# A nanobody against spore coat polysaccharide biosynthesis protein F

The target is spore coat polysaccharide biosynthesis protein F from Brachyspira, or possibly one domain of it. The site consists mainly of loops and helices, with a mixture of aromatic, aliphatic and polar side chains.

Target sequence: MKKIVIILASRLGSTRLPQKALKPMANCDSMLELIIKRLRSSKRANDVIVATEEKSYEAFKNIFDKLKCSYFVGSEEDVLNRYRKAAEEFNADIVVRATGDNPLVSVKALDMIIDYHIEKNADLSHYDLLPYGSGVEVINYEALKIADDNSKDAFEHEHITQYHYRNPDKFKIENPEVKEEFAMPELRTTVDTIEDYNNVCKIFEKYNNDIYVDVDTIISDIRNGR

Starting nanobody, 123 residues: QVQLVESGGGLVQAGGSLRLSCAASGATFSTYAMTWFRQAPGKEREFVAAVSKSGKYTTYLPSVKGRFTISRDNAKNTVYLQMSSLKPEDTAVYYCGGLGPSSGRDPLFYAYWGQGTQVTVSS

This is the structural model for those sequences.
Amino acid sequence: MKKIVIILASRLGSTRLPQKALKPMANCDSMLELIIKRLRSSKRANDVIVATEEKSYEAFKNIFDKLKCSYFVGSEEDVLNRYRKAAEEFNADIVVRATGDNPLVSVKALDMIIDYHIEKNADLSHYDLLPYGSGVEVINYEALKIADDNSKDAFEHEHITQYHYRNPDKFKIENPEVKEEFAMPELRTTVDTIEDYNNVCKIFEKYNNDIYVDVDTIISDIRNGR
Amino acid sequence: QVQLVESGGGLVQAGGSLRLSCAASGATFSTYAMTWFRQAPGKEREFVAAVSKSGKYTTYLPSVKGRFTISRDNAKNTVYLQMSSLKPEDTAVYYCGGLGPSSGRDPLFYAYWGQGTQVTVSS
Repeated sequence: MKKIVIILASRLGSTRLPQKALKPMANCDSMLELIIKRLRSSKRANDVIVATEEKSYEAFKNIFDKLKCSYFVGSEEDVLNRYRKAAEEFNADIVVRATGDNPLVSVKALDMIIDYHIEKNADLSHYDLLPYGSGVEVINYEALKIADDNSKDAFEHEHITQYHYRNPDKFKIENPEVKEEFAMPELRTTVDTIEDYNNVCKIFEKYNNDIYVDVDTIISDIRNGR
Repeated sequence: QVQLVESGGGLVQAGGSLRLSCAASGATFSTYAMTWFRQAPGKEREFVAAVSKSGKYTTYLPSVKGRFTISRDNAKNTVYLQMSSLKPEDTAVYYCGGLGPSSGRDPLFYAYWGQGTQVTVSS
């Protein structure tokens, strides 16, 4: 039986919005808490863990204790190694890569791309056409290990799937277009700036701070002038 | 290995038009979304427009929406940027970026770039 682990990369450093992971959002005391709770609603993943580095761990540890959330503390600069080592510690066969600036990550699309990944027997899969900031990448542990072991490029170690995209003859990479009800690439759901943060907070407020509202509902309302 | 070659730039008066092309080789063009970025001197590379692999979905930088049109011809492995109502602020080197799994707007997620094509808009 394959173990599927969502690994959420989150760190405290942010140039455009200092400490954004700790800013309150909807009914949660922090954006980090919100994202963990959303990801835990996955019907396919066996676990959700946070991969971070030592300085950020000190800032996040009370959140991990409150939520009883598993974590991995690894390299600050070598993000690929951090993901690979986290996957090993939690015995992951399949890793779902999530990032800490995406409070509107689509868990419905996440569950669908896991099913697609397994069906296609892929090494790396992600949906195209999701709102910017609502998607994840699904990666086999063995593909992460191969990249970590063989890449000698600092850029590839900083950006964990670049080795795979640069070596398409070595990996089965699947990039399906998401179905229409989830497709709105012009919608921005990632948080890099205070303007992004305020916009996402307004989205949650529209839905009575339901932290589980998914992008298909949001897209439908936009298309219908609501 | 993916190779991208931009062309079609030049000098044009404000209010004028240009059509940029990006020819791709070395990978299956139809499996990727394609994106135009631009970089003015001393500035960071910024997103301009993206088109999905099917051509059905497009996105634009707000300041160019309505003036620029991105399109693709998968049979010719080419993406286009039709620019109209050009302004001096559109002056930049224009790059196409490929080989990203999404129609993303962050240049850090693109592994391949061409050398770019210069667009200069005079007043």

All structures and outcomes here come from computation, not from measurement. Numbering is sequential along each chain and follows no antibody scheme. Every mutation is in the binder, and each variant is made from and compared with the running best.

In the starting model, two of the binder's complementarity-determining regions (CDRs) engage the target. In CDR2, K53 and S54 hydrogen-bond to target N175 and E177 respectively, K56 forms a salt bridge with target E180, and Y57 lies against target L129, A183 and P185. CDR3 reaches target H159, Q162, Y165 and R166, among others.

## The CDR2 and CDR3 contacts

The S54->G/F109->Y variant looks, in prediction, like neither a better nor a worse binder than the running best. S54 loses its hydrogen bonds to target E177. Position 109 gives up a backbone hydrogen bond to target Q162, and the tyrosine only grazes target R97, Y132 and Q162. These bonds apparently matter little at this stage, unless the mutations offset each other. The starting design stays.

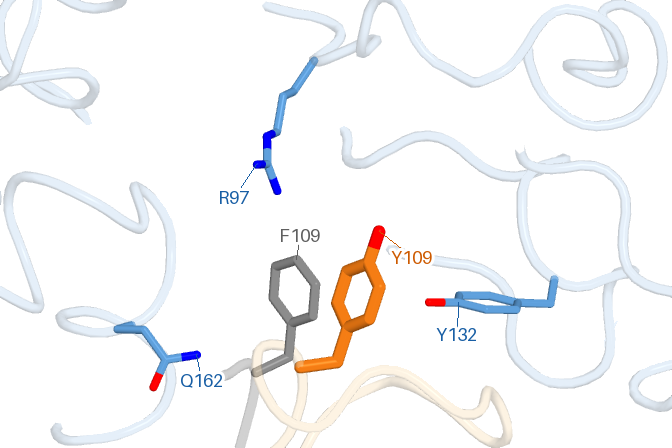
F109->Y near target R97, Y132 and Q162, with the old side chain gray, the new one orange and target residues blue. Dashes in these pictures mark polar contacts in a single prediction; only those that persist from model to model count as bonds in the text.

With P101->A/S102->D applied, predicted binding is reduced. P101 originally rests on target Y165 and S102 brushes target D128, but the variant cannot be placed reliably. Losing the proline ring and bringing a carboxylate near D128 are both plausible causes. Neither mutation is kept.

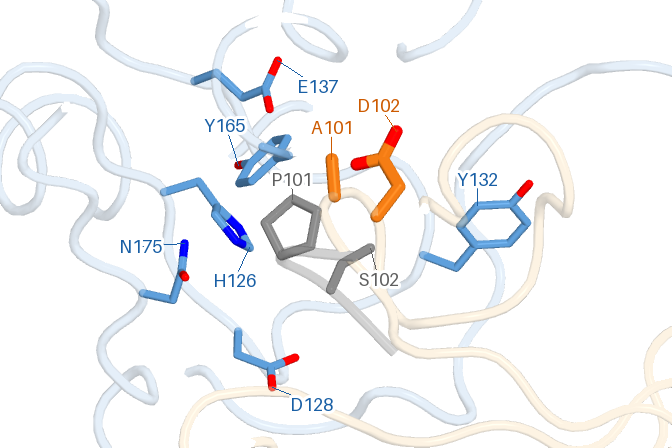
P101->A/S102->D laid onto the earlier design's pose, with target H126, D128, Y132, E137, Y165 and N175.

With K53->L/Y57->D, the binder is expected to bind less avidly. Beforehand, K53 engages target N175 and E177 while Y57 covers target L129, A183 and P185; afterward, the model settles on no dependable arrangement. Aspartate probably suits that nonpolar patch poorly, although the leucine may contribute. The pair is dropped.

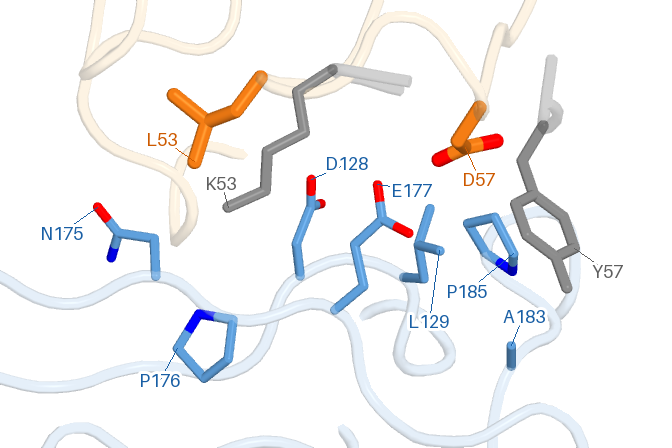
K53->L/Y57->D with target D128, L129, N175, P176, E177, A183 and P185.

As long as S102->P/G104->S is included, the binder is predicted to outbind the running best by a wide margin. Where serine only brushed target D128, P102 nestles against target H126, Y127, D128 and N175. Binder F109 also gains packing against target F155, H159 and Q162. Proline offers a compact nonpolar ring and restricts the backbone, so it may both fill this spot and organize CDR3. Position 104 has no lasting contact before or after, but could influence loop shape. Both mutations are carried forward.

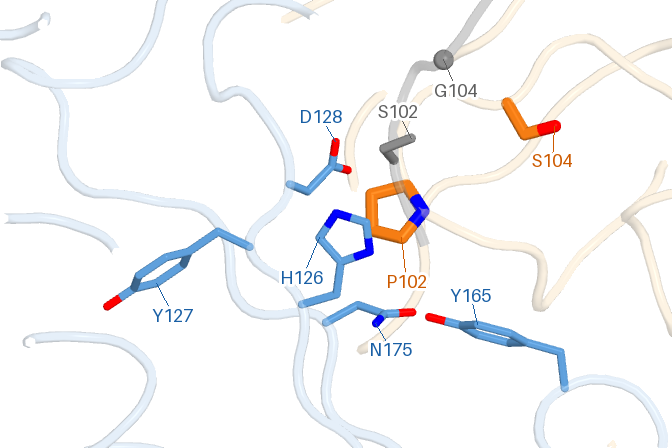
S102->P/G104->S with target H126, Y127, D128, Y165 and N175.

## Aromatic side chains across the CDRs

Relative to the running best, Y32->F seems to leave modelled complex formation unaffected. Neither ring in this CDR1 position touches the target consistently, so the hydroxyl has no interface role to lose. Binder F109 regains its backbone hydrogen bond to target Q162 without evident benefit, and the mutation is set aside.

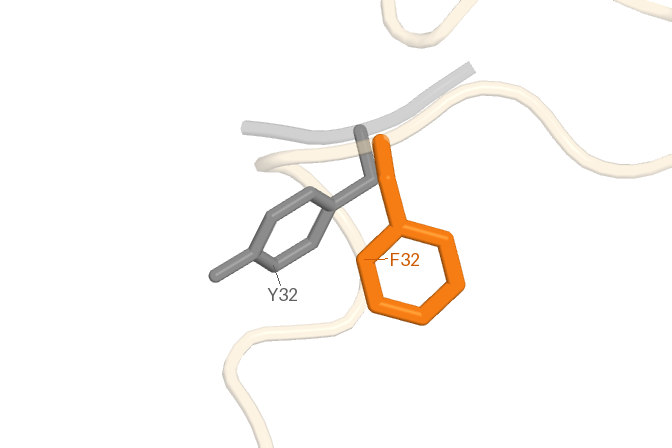
Y32->F, with no target residue close enough to be drawn.

The Y57->R variant's affinity is estimated to be far lower than that of the running best. Arginine still meets target L129 but leaves A183 and P185, forming a salt bridge with target E180 and approaching the like charge of target R223. Binder K56 loses its own bridge to E180, K53 its backbone bond to target E177, and F109 its contact with target F155. The new ion pair seems a poor exchange for these losses, and Y57 stays.

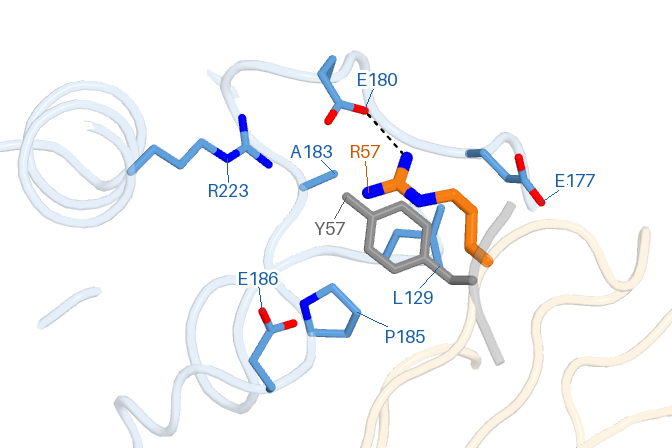
Y57->R with target L129, E177, E180, A183, P185, E186 and R223.

The F109->N variant looks like a worse binder than the running best in the model. Asparagine makes a backbone hydrogen bond to target Q162 but does not replace the ring's packing against target F155, H159 and Q162. Binder Y32, T59 and R105 gain contacts, while K53 loses its hold on target E177 and L99 leaves target P168. A small polar side chain probably covers this helical surface too poorly, and F109 is retained.

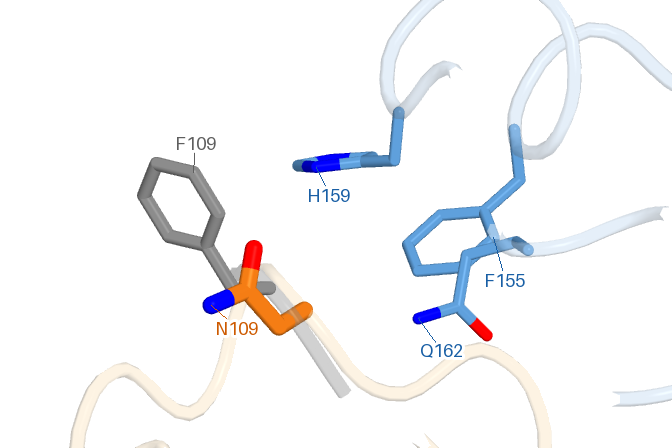
F109->N, with the old binder laid onto the new pose, beside target F155, H159 and Q162.

## Along CDR3

With G100->A applied, predicted binding is greatly enhanced. The contacts do not explain this: both residues merely skim target Y165 and N175, and the salt bridge from binder K56 to target E180 disappears. Alanine allows fewer backbone conformations than glycine and may steady the loop ahead of its prolines. This variant becomes the running best.

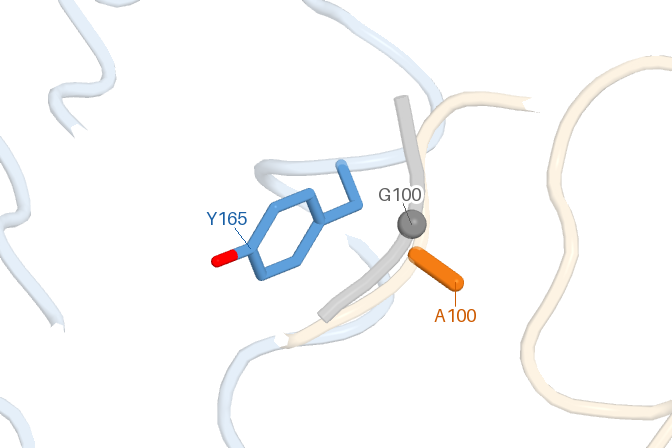
G100->A beside target Y165.

With P101->F/P102->A, the binder is expected to bind far less avidly. The prolines had covered target Y165 and the patch of H126, Y127, D128 and N175; without them, no trustworthy placement emerges. Both fit and loop stiffness may suffer, though neither mutation can be singled out. The prolines stay.

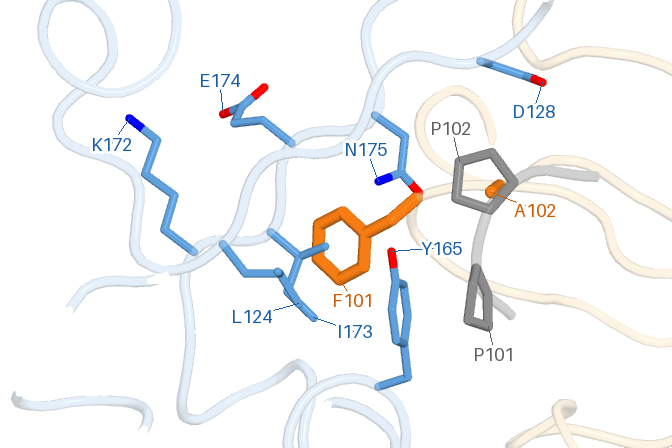
P101->F/P102->A laid onto the earlier design's pose, with target residues including D128, Y165, I173 and N175.

As long as P102->F/L108->I is included, the binder is predicted to fall far short of the running best. F102 makes a backbone hydrogen bond to target D128 but lies against target L129 and P185 instead of the proline's patch. Position 108 keeps contact with target F155. Binder K56 regains its salt bridge, while L99 leaves target P168. The larger contact change points toward position 102, without isolating it, and both mutations are discarded.

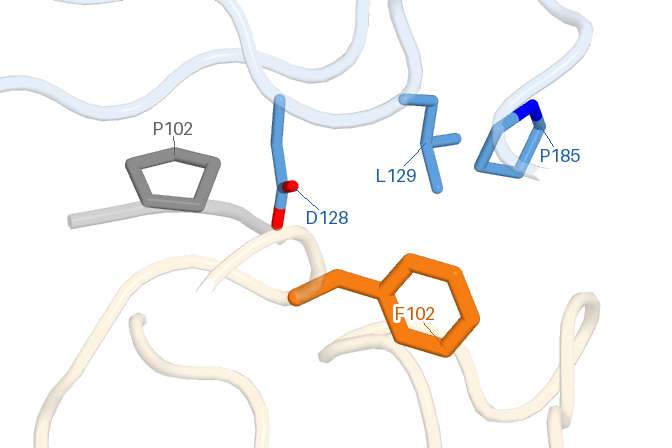
P102->F, with the old binder laid onto the new pose, beside target D128, L129 and P185.

Relative to the running best, L108->E seems to disfavor modelled complex formation. Both side chains rest against target F155, so contacts alone give no reason. One possibility is the cost of stripping water from a carboxylate beside a nonpolar ring. L108 is retained.

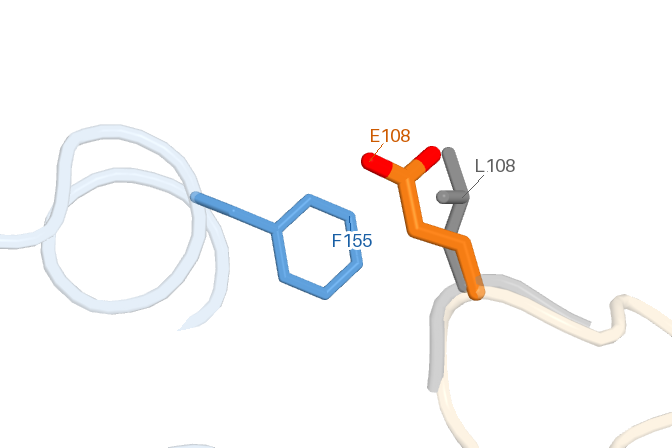
L108->E beside target F155.

## CDR1 and CDR2 around target N175

The T31->G/Y32->F variant's affinity is estimated to be higher than that of the running best. Neither position had a persistent contact; now G31 grazes target N175 and F32 settles against target I173 and N175, although binder Y57 loses target A183. Since Y32->F alone was neutral earlier, glycine may let the ring reach the surface, or the intervening G100->A may have changed its setting. Both mutations are carried forward.

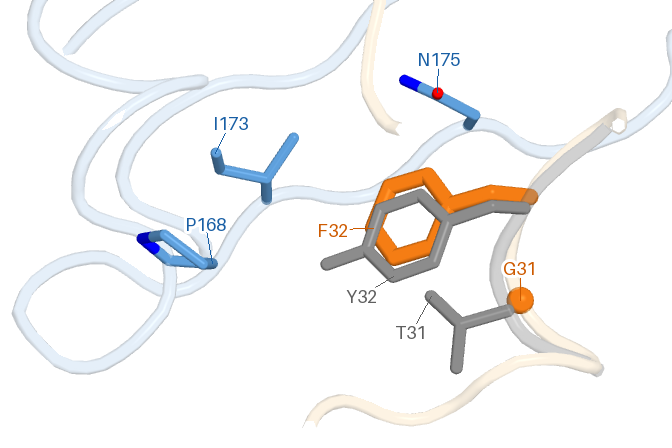
T31->G/Y32->F with target P168, I173 and N175.

The K53->S variant looks, by prediction, about as good a binder as the running best. Serine keeps the backbone hydrogen bond to target E177 and adds one from its side chain. This may compensate for losing lysine's packing there and its bond to the target N175 backbone. Binder Y57 also slips off target P185. With no clear gain, K53 stays.

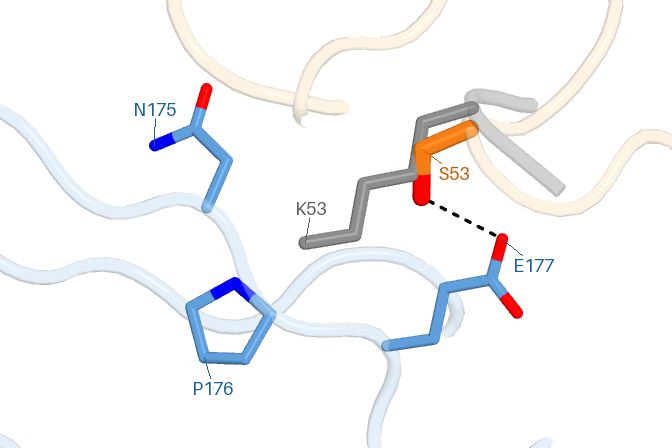
K53->S with target N175, P176 and E177.

## The target's helical face and neighboring loops

With S52->K/F109->L applied, predicted binding is sharply reduced. Position 52 trades a hydrogen bond to target E177 for a salt bridge with target D128 and packing against D128 and L129. Leucine retains target F155 and Q162 but misses H159. Binder Q1 gains a hydrogen bond to target D169, and Y57 loses target P185. Either the bulkier lysine or the missing ring could be responsible, and neither mutation is kept.

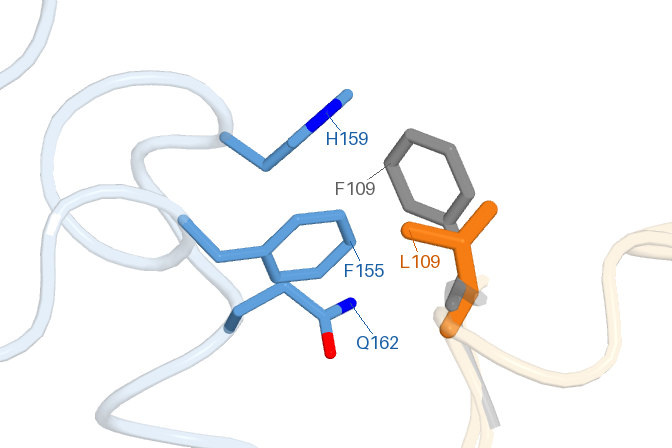
F109->L with target F155, H159 and Q162.

With F109->S, the binder is expected to bind much less avidly. The backbone hydrogen bond to target Q162 survives, but packing against target F155, H159 and Q162 vanishes. With no other contact changing, this is the clearest evidence that the large side chain matters, and F109 stays.

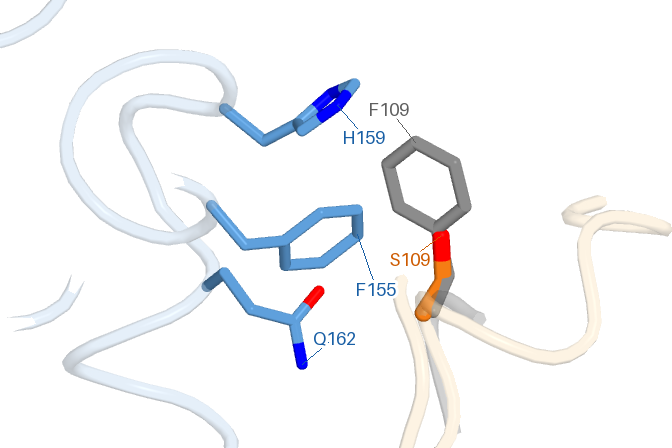
F109->S with target F155, H159 and Q162.

As long as Y57->V/P102->S is included, the binder is predicted to underperform the running best severely. Valine still meets target L129 and P185, whereas serine gives up the proline's patch for a glancing touch on target D128. Binder K53, L99 and F109 also lose interactions with target E177, P168 and F155 respectively. This fits a role for P102 in organizing the interface, though the smaller valine may share the blame. The pair is rejected.

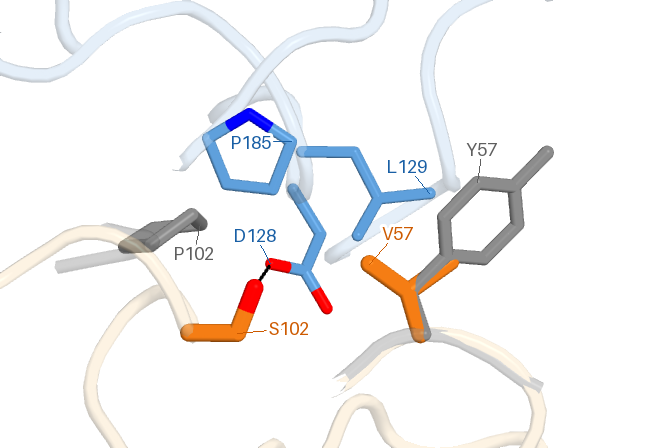
Y57->V/P102->S, with the old binder laid onto the new pose, beside target D128, L129 and P185.

Relative to the running best, F32->Y/P102->A seems to strongly disfavor modelled complex formation. Tyrosine loses the contacts with target I173 and N175, and alanine retains only target D128 from the proline's patch. Binder S52 and L99 also let go of target E177 and P168. Both positions lose packing, so both may contribute, and the running best is unchanged.

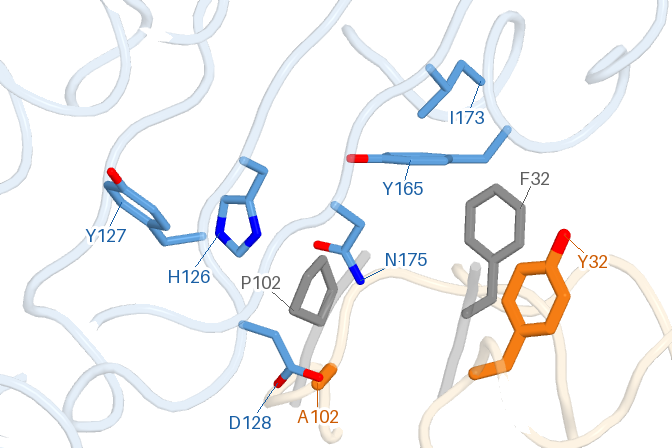
F32->Y/P102->A with target H126, Y127, D128, Y165, I173 and N175.

## The whole interface

The best design overall carries T31->G/Y32->F/G100->A/S102->P/G104->S. It is predicted to bind far better than the starting nanobody, and its interface is modelled with confidence.

Final sequence: QVQLVESGGGLVQAGGSLRLSCAASGATFSGFAMTWFRQAPGKEREFVAAVSKSGKYTTYLPSVKGRFTISRDNAKNTVYLQMSSLKPEDTAVYYCGGLAPPSSRDPLFYAYWGQGTQVTVSS

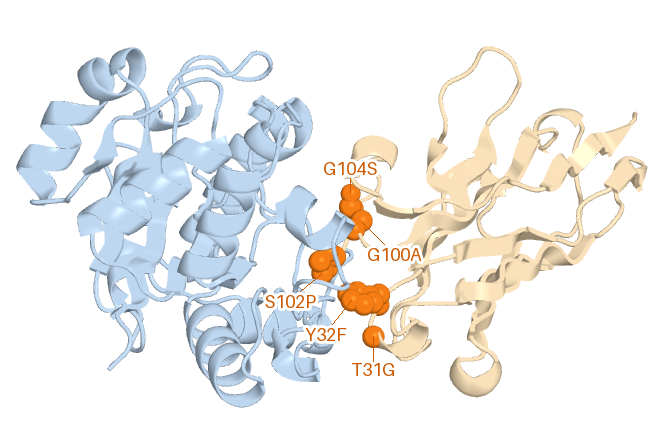
The final complex, with the target pale blue, the binder pale orange and side chains that differ from the start as orange spheres.

The predictions favor a conformationally restrained CDR3 that presents nonpolar surfaces. Binder A100 precedes P101, which rests on target Y165, and P102, which fits against target H126, Y127, D128 and N175. Position 109 does well with an aromatic ring across target F155, H159 and Q162, and position 108 with leucine beside F155.

Outside CDR3, the models favor Y57 on target L129 and P185, and F32, introduced together with G31, on target I173 and N175. Binder residues 52 to 54 supply hydrogen bonds around target E177, with some tolerance for small residues at 53 and 54.

The predictions argue against charge at 57, glutamate at 108 and small polar residues at 109. Every variant that replaces P101 or P102 also fares worse, although each carries a second mutation. New salt bridges rescue none of the variants that gain them, so this target appears to reward close packing and loop shape more than added charge.